# A nanobody against a PucR family transcriptional regulator

The target is a PucR family transcriptional regulator from Actinomycetes.

Target sequence: MSPSKDLLRTAEVFLDAGGVASIAAAHLHVHRTTLYYRLSRITETTGLDLQDGLDRLTLHLAIKAAKVCGYL

Starting nanobody, numbered sequentially along the chain: QVQLVESGGGLVQPGGSLRLSCVASGFTLSSHTVNWFRQAPGKEREFVAGVYGSEGPTYYADSVKGRFTVSRDDAKNTVYLQMNSLKPEDTGVYYCKRLGSRGAGDLWGQGTQVTVSS

Computed backbone of the complex, before any changes:
Amino acid sequence: MSPSKDLLRTAEVFLDAGGVASIAAAHLHVHRTTLYYRLSRITETTGLDLQDGLDRLTLHLAIKAAKVCGYL
Amino acid sequence: QVQLVESGGGLVQPGGSLRLSCVASGFTLSSHTVNWFRQAPGKEREFVAGVYGSEGPTYYADSVKGRFTVSRDDAKNTVYLQMNSLKPEDTGVYYCKRLGSRGAGDLWGQGTQVTVSS
């Protein structure tokens, strides 16, 4: 799986899980370490801090809107 | 001007310990994600460990998990990498990287050499 697909899926799974790392890691079948490294890559790409509630909302909404518009 | 400066590298025997420091100047480090990377001669730079965001869950590459610890001291504007049980394969130049946030770009330090040799 390409790194871009892994990051996007990771972001959505993490946000769908309400920002609960253990739930997201289990759904993705990765260790907690892999999850946080991927989250750091998401922060690098987006400039968003995924421990911040408004930044979570921003990214979560963007992902869901992109899916509705057929962009993803 | 903003910069990160790594220090604490050196020559150490296998099984030894070192503590690296990543000191920020020109900005407050406490709200940023910081990752440590290393680069051995002839190899690509690889992720080692990091601390995510202001509340700081830490995370580690499999090759260092259980041996290395990241911590942050906000009063000193510094992130540390405590390296224990060092192995020859840990040899390389270690870099800290501050990830961009809200309009700030990524920032790299200049690196500090760690050599593990018997």
């Amino acid at each position: 799986m390409s790194p871009s697909k892994d990051l996007l899926r990771t972001a959505e799974v993490f946000l769908d899980a309400g920002g609960v790392a253990s739930i997201a890691a289990a759904h993705l079948h990765v260790h907690r370490t892999t999850l946080y490294y991927r989250l750091s890559r998401i922060t690098e790409t987006t400039g968003l801090d995924l421990q911040d509630g408004l930044d979570r909302l921003t990214l979560h909404l963007a992902i869901k809107a992109a899916k509705v518009c057929g962009y993803l | 001007q903003v910069q990160l400066v790594e220090s604490g590298g050196g020559l150490v025997q296998p099984g030894g310990s070192l503590r690296l420091s990543c000191v920020a100047s020109g900005f407050t480090l406490s709200s940023h994600t910081v990752n440590w990377f290393r680069q051995a001669p002839g190899k690509e730079r690889e992720f080692v460990a990091g601390v995510y965001g202001s509340e700081g869950p830490t995370y580690y590459a499999d090759s260092v998990k259980g041996r290395f610890t990241v911590s942050r001291d906000d009063a000193k504007n510094t992130v540390y990498l405590q390296m224990n049980s060092l192995k020859p394969e840990d040899t390389g130049v270690y870099y800290c990287k501050r990830l961009g946030s809200r309009g700030a770009g990524d920032l790299w330090g200049q690196g500090t050499q760690v050599t593990v040799s018997s």

All structures and binding changes here were computed from predicted interfaces, and none was measured.

## CDR3 and the CDR2 tyrosines

The first swap was G100→P in CDR3, where the glycine only grazed target T43 and G47. As a variant of the starting design, this was predicted to be a much stronger binder, and it became the template. Proline rested against both residues, while nanobody S101 and R102 settled against target D49 and D52. Nanobody S31 gained a backbone hydrogen bond to target Q51, although Y52 and E55 lost their hydrogen bonds. The ring probably both filled a gap and stiffened the loop.

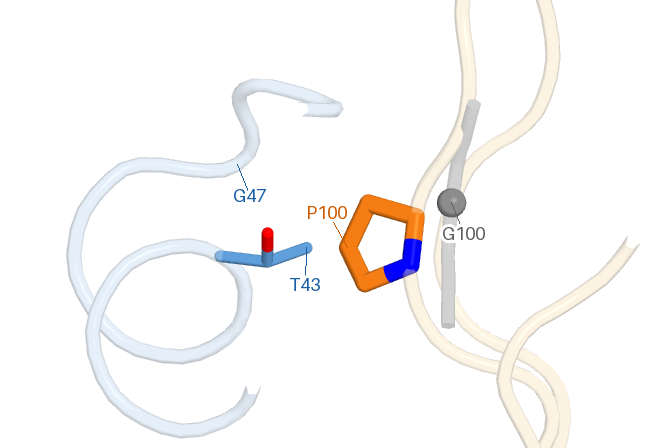
G100→P beside target T43 and G47, with the old binder overlaid on the new pose, the old residue gray, the new orange and the target's residues blue. In every panel, a dashed line is a polar contact in that particular model; the description keeps to bonds found in a majority of the models.

Y52→I and Y59→I replaced two CDR2 tyrosines, the first lying against target Y36, L39, S40 and Q51, the second against T33, Y36, Y37 and S40. In the model, the pair severely impaired binding. No reliable pose emerged, perhaps because isoleucine cannot cover a helix face as a broad ring does.

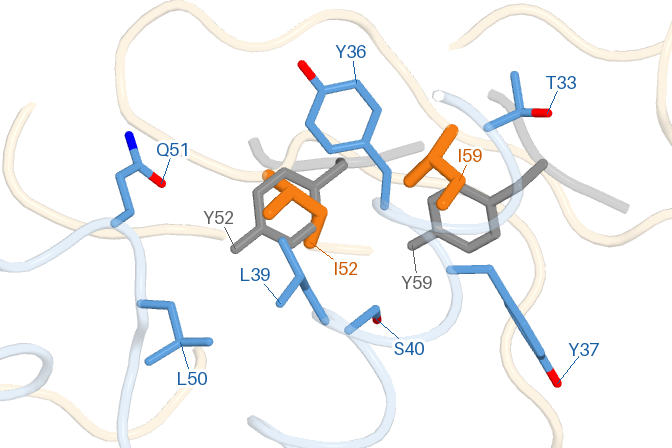
Y52→I and Y59→I with target T33, Y36, Y37, L39, S40 and Q51.

E55→V changed a CDR2 glutamate with no lasting target contact. Binding was expected to stay level with the template, and the swap was not kept. Valine found no steady partner either.

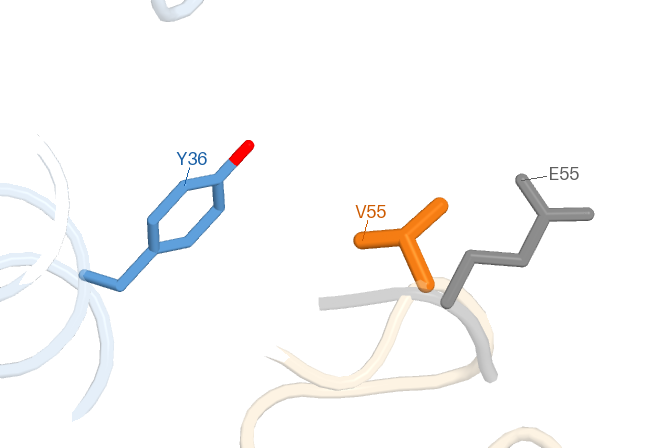
E55→V near target Y36.

G53→Y put a ring where CDR2 just brushed target Q51. The mutant was a far weaker predicted binder. The tyrosine leaned on Q51, but nanobody N35 and Y52 lost their hold on target S40, and Y59 left T33. The added bulk may have levered the neighbors away.

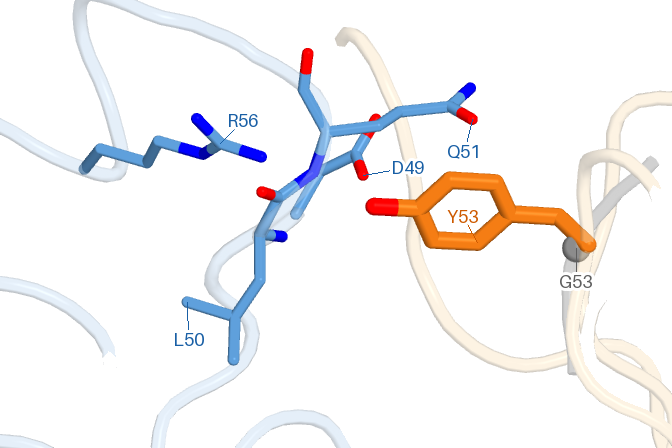
G53→Y among target D49, L50 and Q51.

## The edge and face of the target helix

P100→A removed the ring seated on target T43 and G47. Modeled binding suffered badly. Alanine hardly reached either residue, and the contacts from nanobody S31 to target Q51 and from S101 to D49 vanished. Y52 recovered its hydrogen bonds to target T43 and the L50 backbone, which evidently did not compensate.

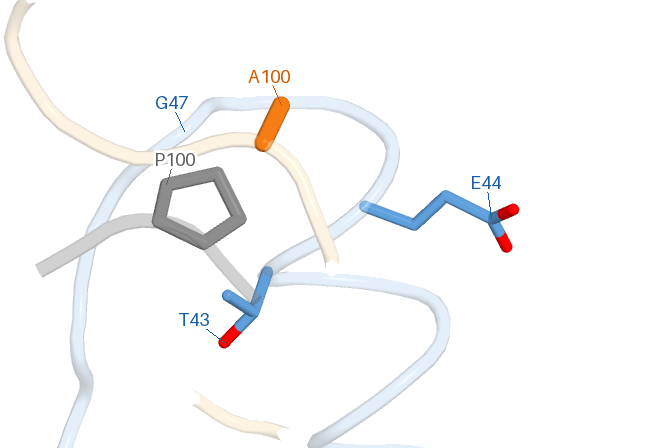
P100→A with target T43, E44 and G47.

N35→S shortened a CDR1 residue hydrogen-bonded to target S40, and P100→L replaced the proline against T43 and G47. Binding was expected to fall sharply. The complex could not be placed with confidence, and neither swap could be blamed separately.

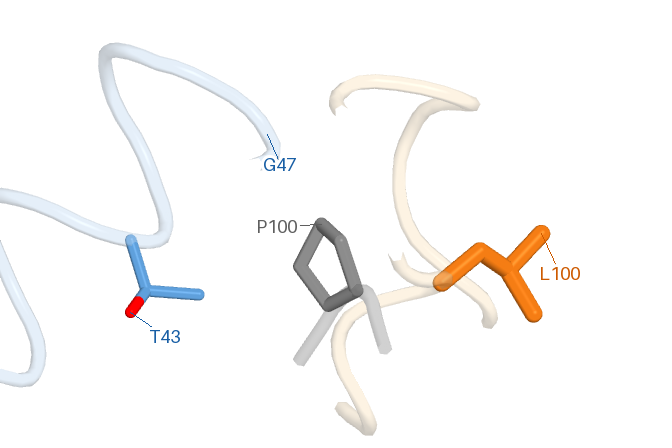
P100→L beside target T43 and G47, with the mutant overlaid on the template's pose.

P100→V tried a compact branched side chain against target T43 and G47. This was predicted to be a weaker binder than the template. Valine held G47 but not T43, and the salt bridge from nanobody K97 to target E44 was lost. Similar size and hydrophobicity apparently could not replace proline's shape.

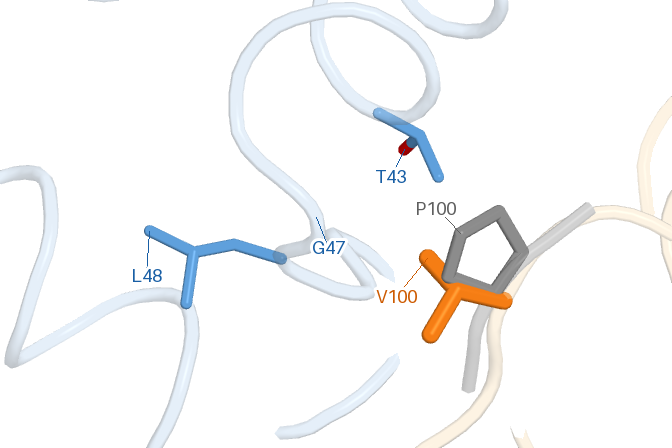
P100→V with target T43, G47 and L48.

P57→I altered a CDR2 contact with target R32 and Y36, while L99→R altered a CDR3 contact with S40, T43 and E44. Together they appeared to damage modeled binding heavily, leaving no trustworthy pose. Arginine might have paired with E44, but could also have crowded the helix, and its effect was not isolated.

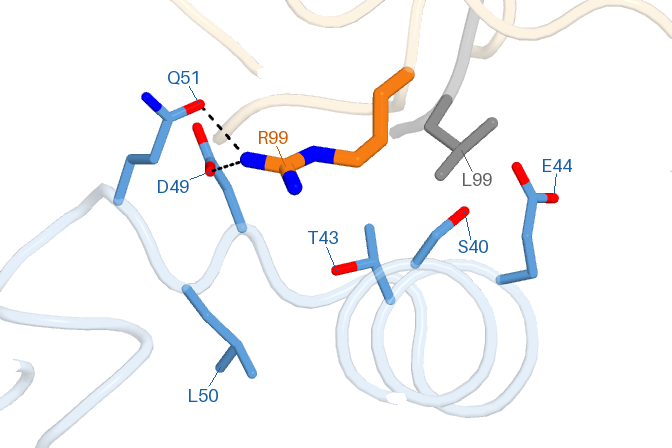
L99→R with target S40, T43 and E44.

N35→K and P100→H changed the nanobody's hydrogen bond to target S40 and its ring against T43 and G47. A steep drop in binding was expected. The pose was too uncertain to interpret, though either larger side chain might have been hard to accommodate.

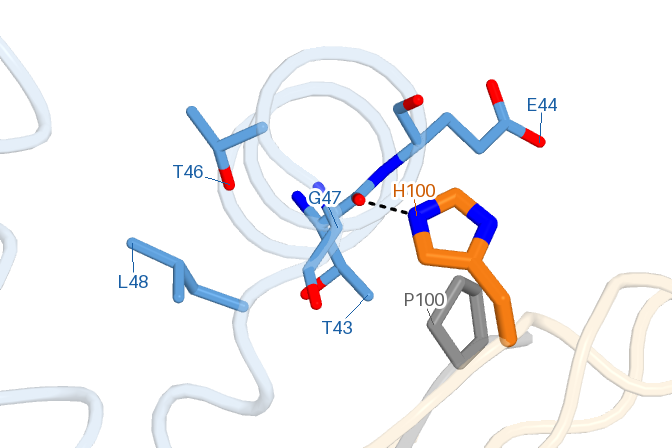
P100→H with target T43, E44 and G47.

N35→D put a charge on the partner of target S40, and Y52→L removed the ring against Y36, L39, S40 and Q51. The double mutant was a much weaker predicted binder, with no dependable pose. An acid near target E44, the lost aromatic surface, or both could have been responsible.

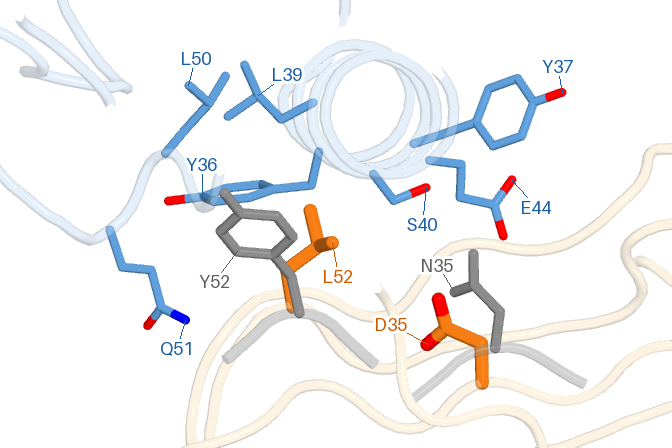
Y52→L and N35→D with target Y36, L39, S40 and E44, the mutant overlaid on the template's pose.

## The loops around target D49 and Q51

G53→S added a small side chain beside target Q51, while Y59→S stripped the ring from T33, Y36, Y37 and S40. In the model, binding was greatly impaired. No convincing pose remained. Serine could hardly have covered the tyrosine's patch, but either swap may have contributed.

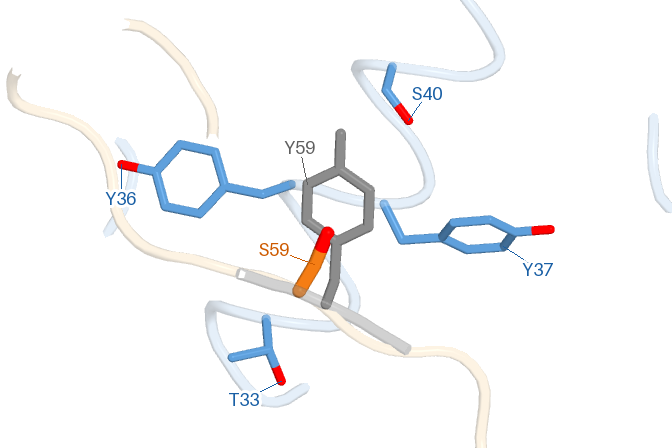
Y59→S with target T33, Y36, Y37 and S40.

S54→K changed a CDR2 serine that skimmed target Q51, and A104→Y a CDR3 alanine with no steady contact. Binding was expected to increase, and both swaps entered the template. K54 made a backbone hydrogen bond to target Q51 as Y52 drew away from it, while Y104 had no consistent partner. Lysine may have suited this acidic region of the target, but the credit could not be divided.

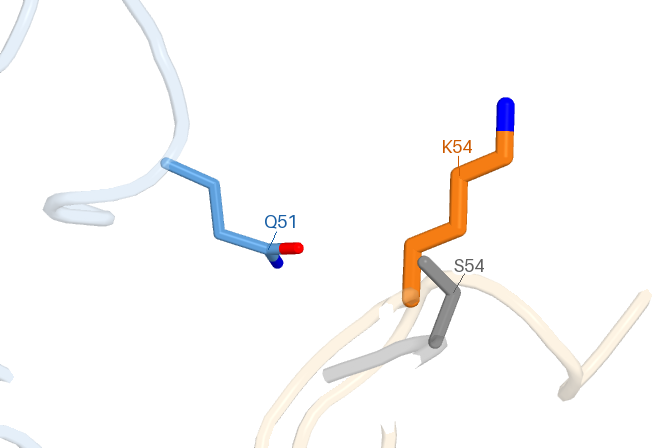
S54→K beside target Q51.

P57→A and S101→G trimmed residues lying against target Y36 and D49, respectively. This mutant was predicted to be a stronger binder and became the template. A57 still met Y36, while G101 only skirted target G47, D49 and D55. Nanobody E55 now lay against target Y36, and Y104 hydrogen-bonded to D49. R102 traded its salt bridge with target D55 for a backbone hydrogen bond, and Y52 left S40. Smaller residues may have let the loops settle better.

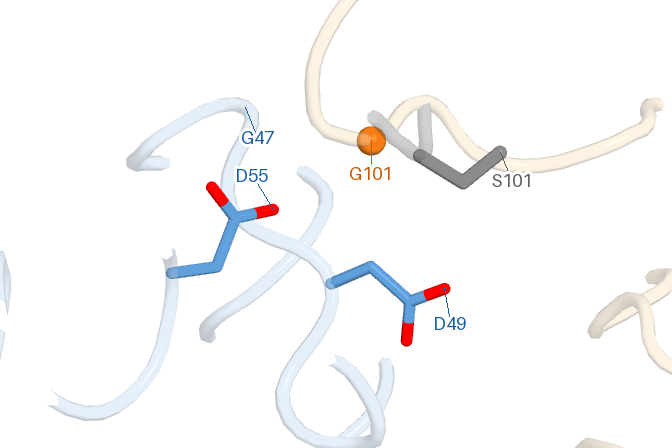
S101→G with target G47, D49 and D55.

## CDR2 and CDR3 along the helix and adjoining loop

P100→R introduced a long, charged side chain at the contact with target T43 and G47. It appeared to undermine modeled binding severely. Arginine rested only on G47, with no salt bridge to nearby E44. Nanobody Y52 regained its hydrogen bonds, but S31 lost target Q51 and E55 lost Y36, suggesting that the binder sat differently without proline.

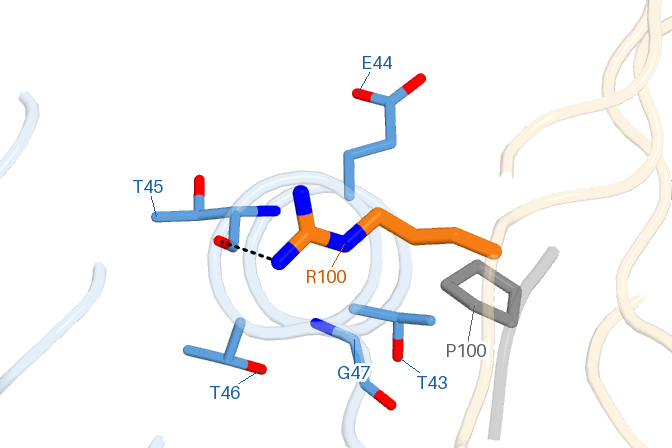
P100→R with target T43, E44 and G47.

Y52→H shrank the ring that now touched target Y36 and L39. Binding was expected to decrease. Histidine kept Y36 but lost L39, and nanobody R102 no longer lay against target D52. The smaller, more polar ring was probably a poorer partner for leucine.

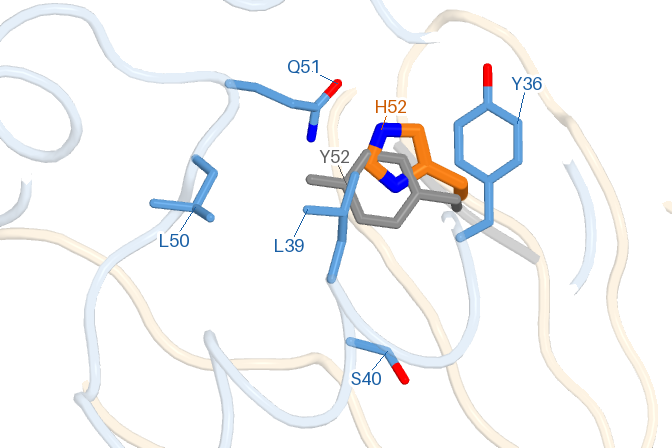
Y52→H with target Y36, L39 and S40.

G53→D placed an acid at the slight contact with target Q51. The result was a far weaker predicted binder. Aspartate pressed against Q51 but sat near the like charge of target D49, and nanobody S31 and K54 lost their backbone bonds to Q51. Repulsion may have contributed, but neutral tyrosine had also fared badly, pointing to a need for glycine's small size or flexibility.

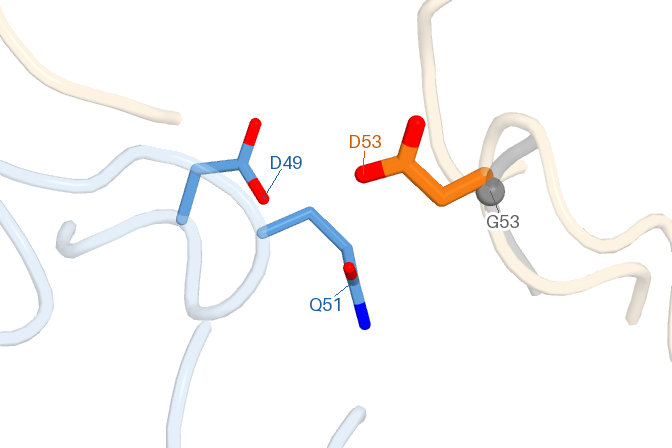
G53→D beside target D49 and Q51.

P100→I changed the contact with target T43 and G47, while R102→Y removed an arginine that lay along L54, salt-bridged D52 and bonded through backbone to D55. Modeled binding deteriorated greatly. Isoleucine scarcely met T43 and G47, and tyrosine made only a backbone bond to G47. Nanobody Y104 lost target D49, and D106 came close to the like charge of target E44. Both the missing ring and the missing positive charge plausibly mattered.

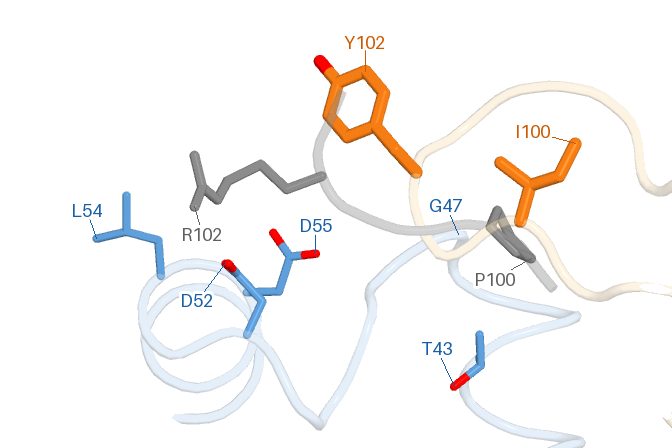
P100→I and R102→Y with target T43, G47, D52, L54 and D55.

Y52→I, this time alone, replaced the ring against target Y36 and L39. Binding was expected to fall well below the template's. Isoleucine touched Y36 and Q51 but missed L39. Despite added CDR3 contacts, nanobody S31 and K54 lost their bonds to target Q51. As with histidine, the shorter side chain probably could not span Y36 and L39.

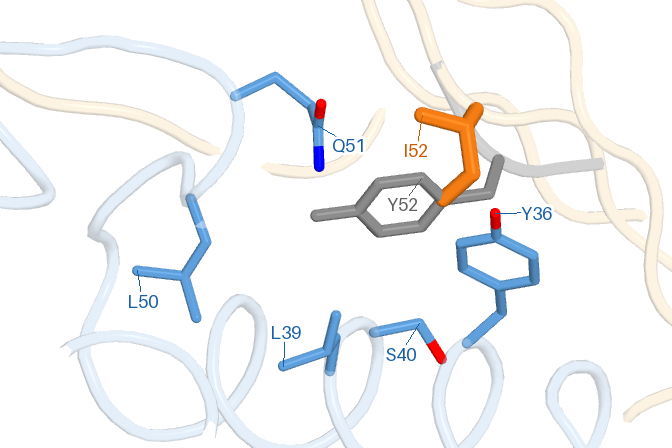
Y52→I with target Y36, L39 and Q51.

## What the target wants

The best design carried S54→K, P57→A, G100→P, S101→G and A104→Y. It had a confidently modeled interface and was predicted to bind far better than the start.

Final sequence: QVQLVESGGGLVQPGGSLRLSCVASGFTLSSHTVNWFRQAPGKEREFVAGVYGKEGATYYADSVKGRFTVSRDDAKNTVYLQMNSLKPEDTGVYYCKRLPGRGYGDLWGQGTQVTVSS

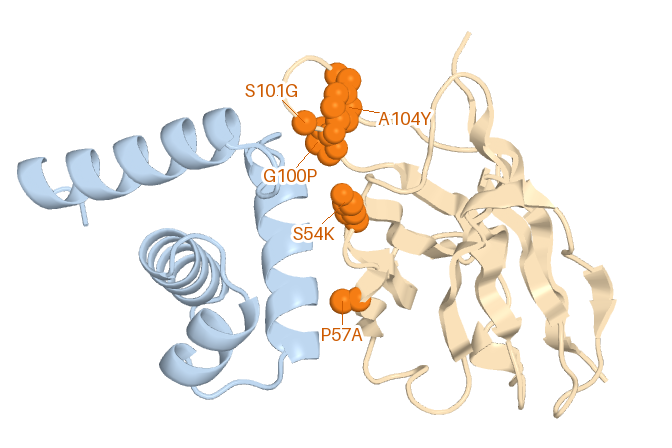
The final complex, with the target pale blue, the binder pale orange and side chains that differ from the start as orange spheres.

The predictions favor aromatic cover for the target's helix, with nanobody Y52 on Y36 and L39, Y59 across T33, Y36, Y37 and S40, and framework F47 on Y37. Further along, they favor L99 against target S40, T43 and E44, and above all proline at 100 against T43 and G47.

The target's acids were met by basic or hydrogen-bonding partners: nanobody K97 for E44, R102 for D52 and Y104 for D49. Target Q51 took backbone bonds from S31 and K54. Small residues at 57 and 101 were favored as a pair, as were K54 and Y104. The support for Y59, L99 and R102 rests on contacts and double mutants, while F47 and K97 were never varied.

The predictions argue against replacing P100, shortening Y52, or putting bulk or negative charge in place of G53, even when the swap brings a new contact.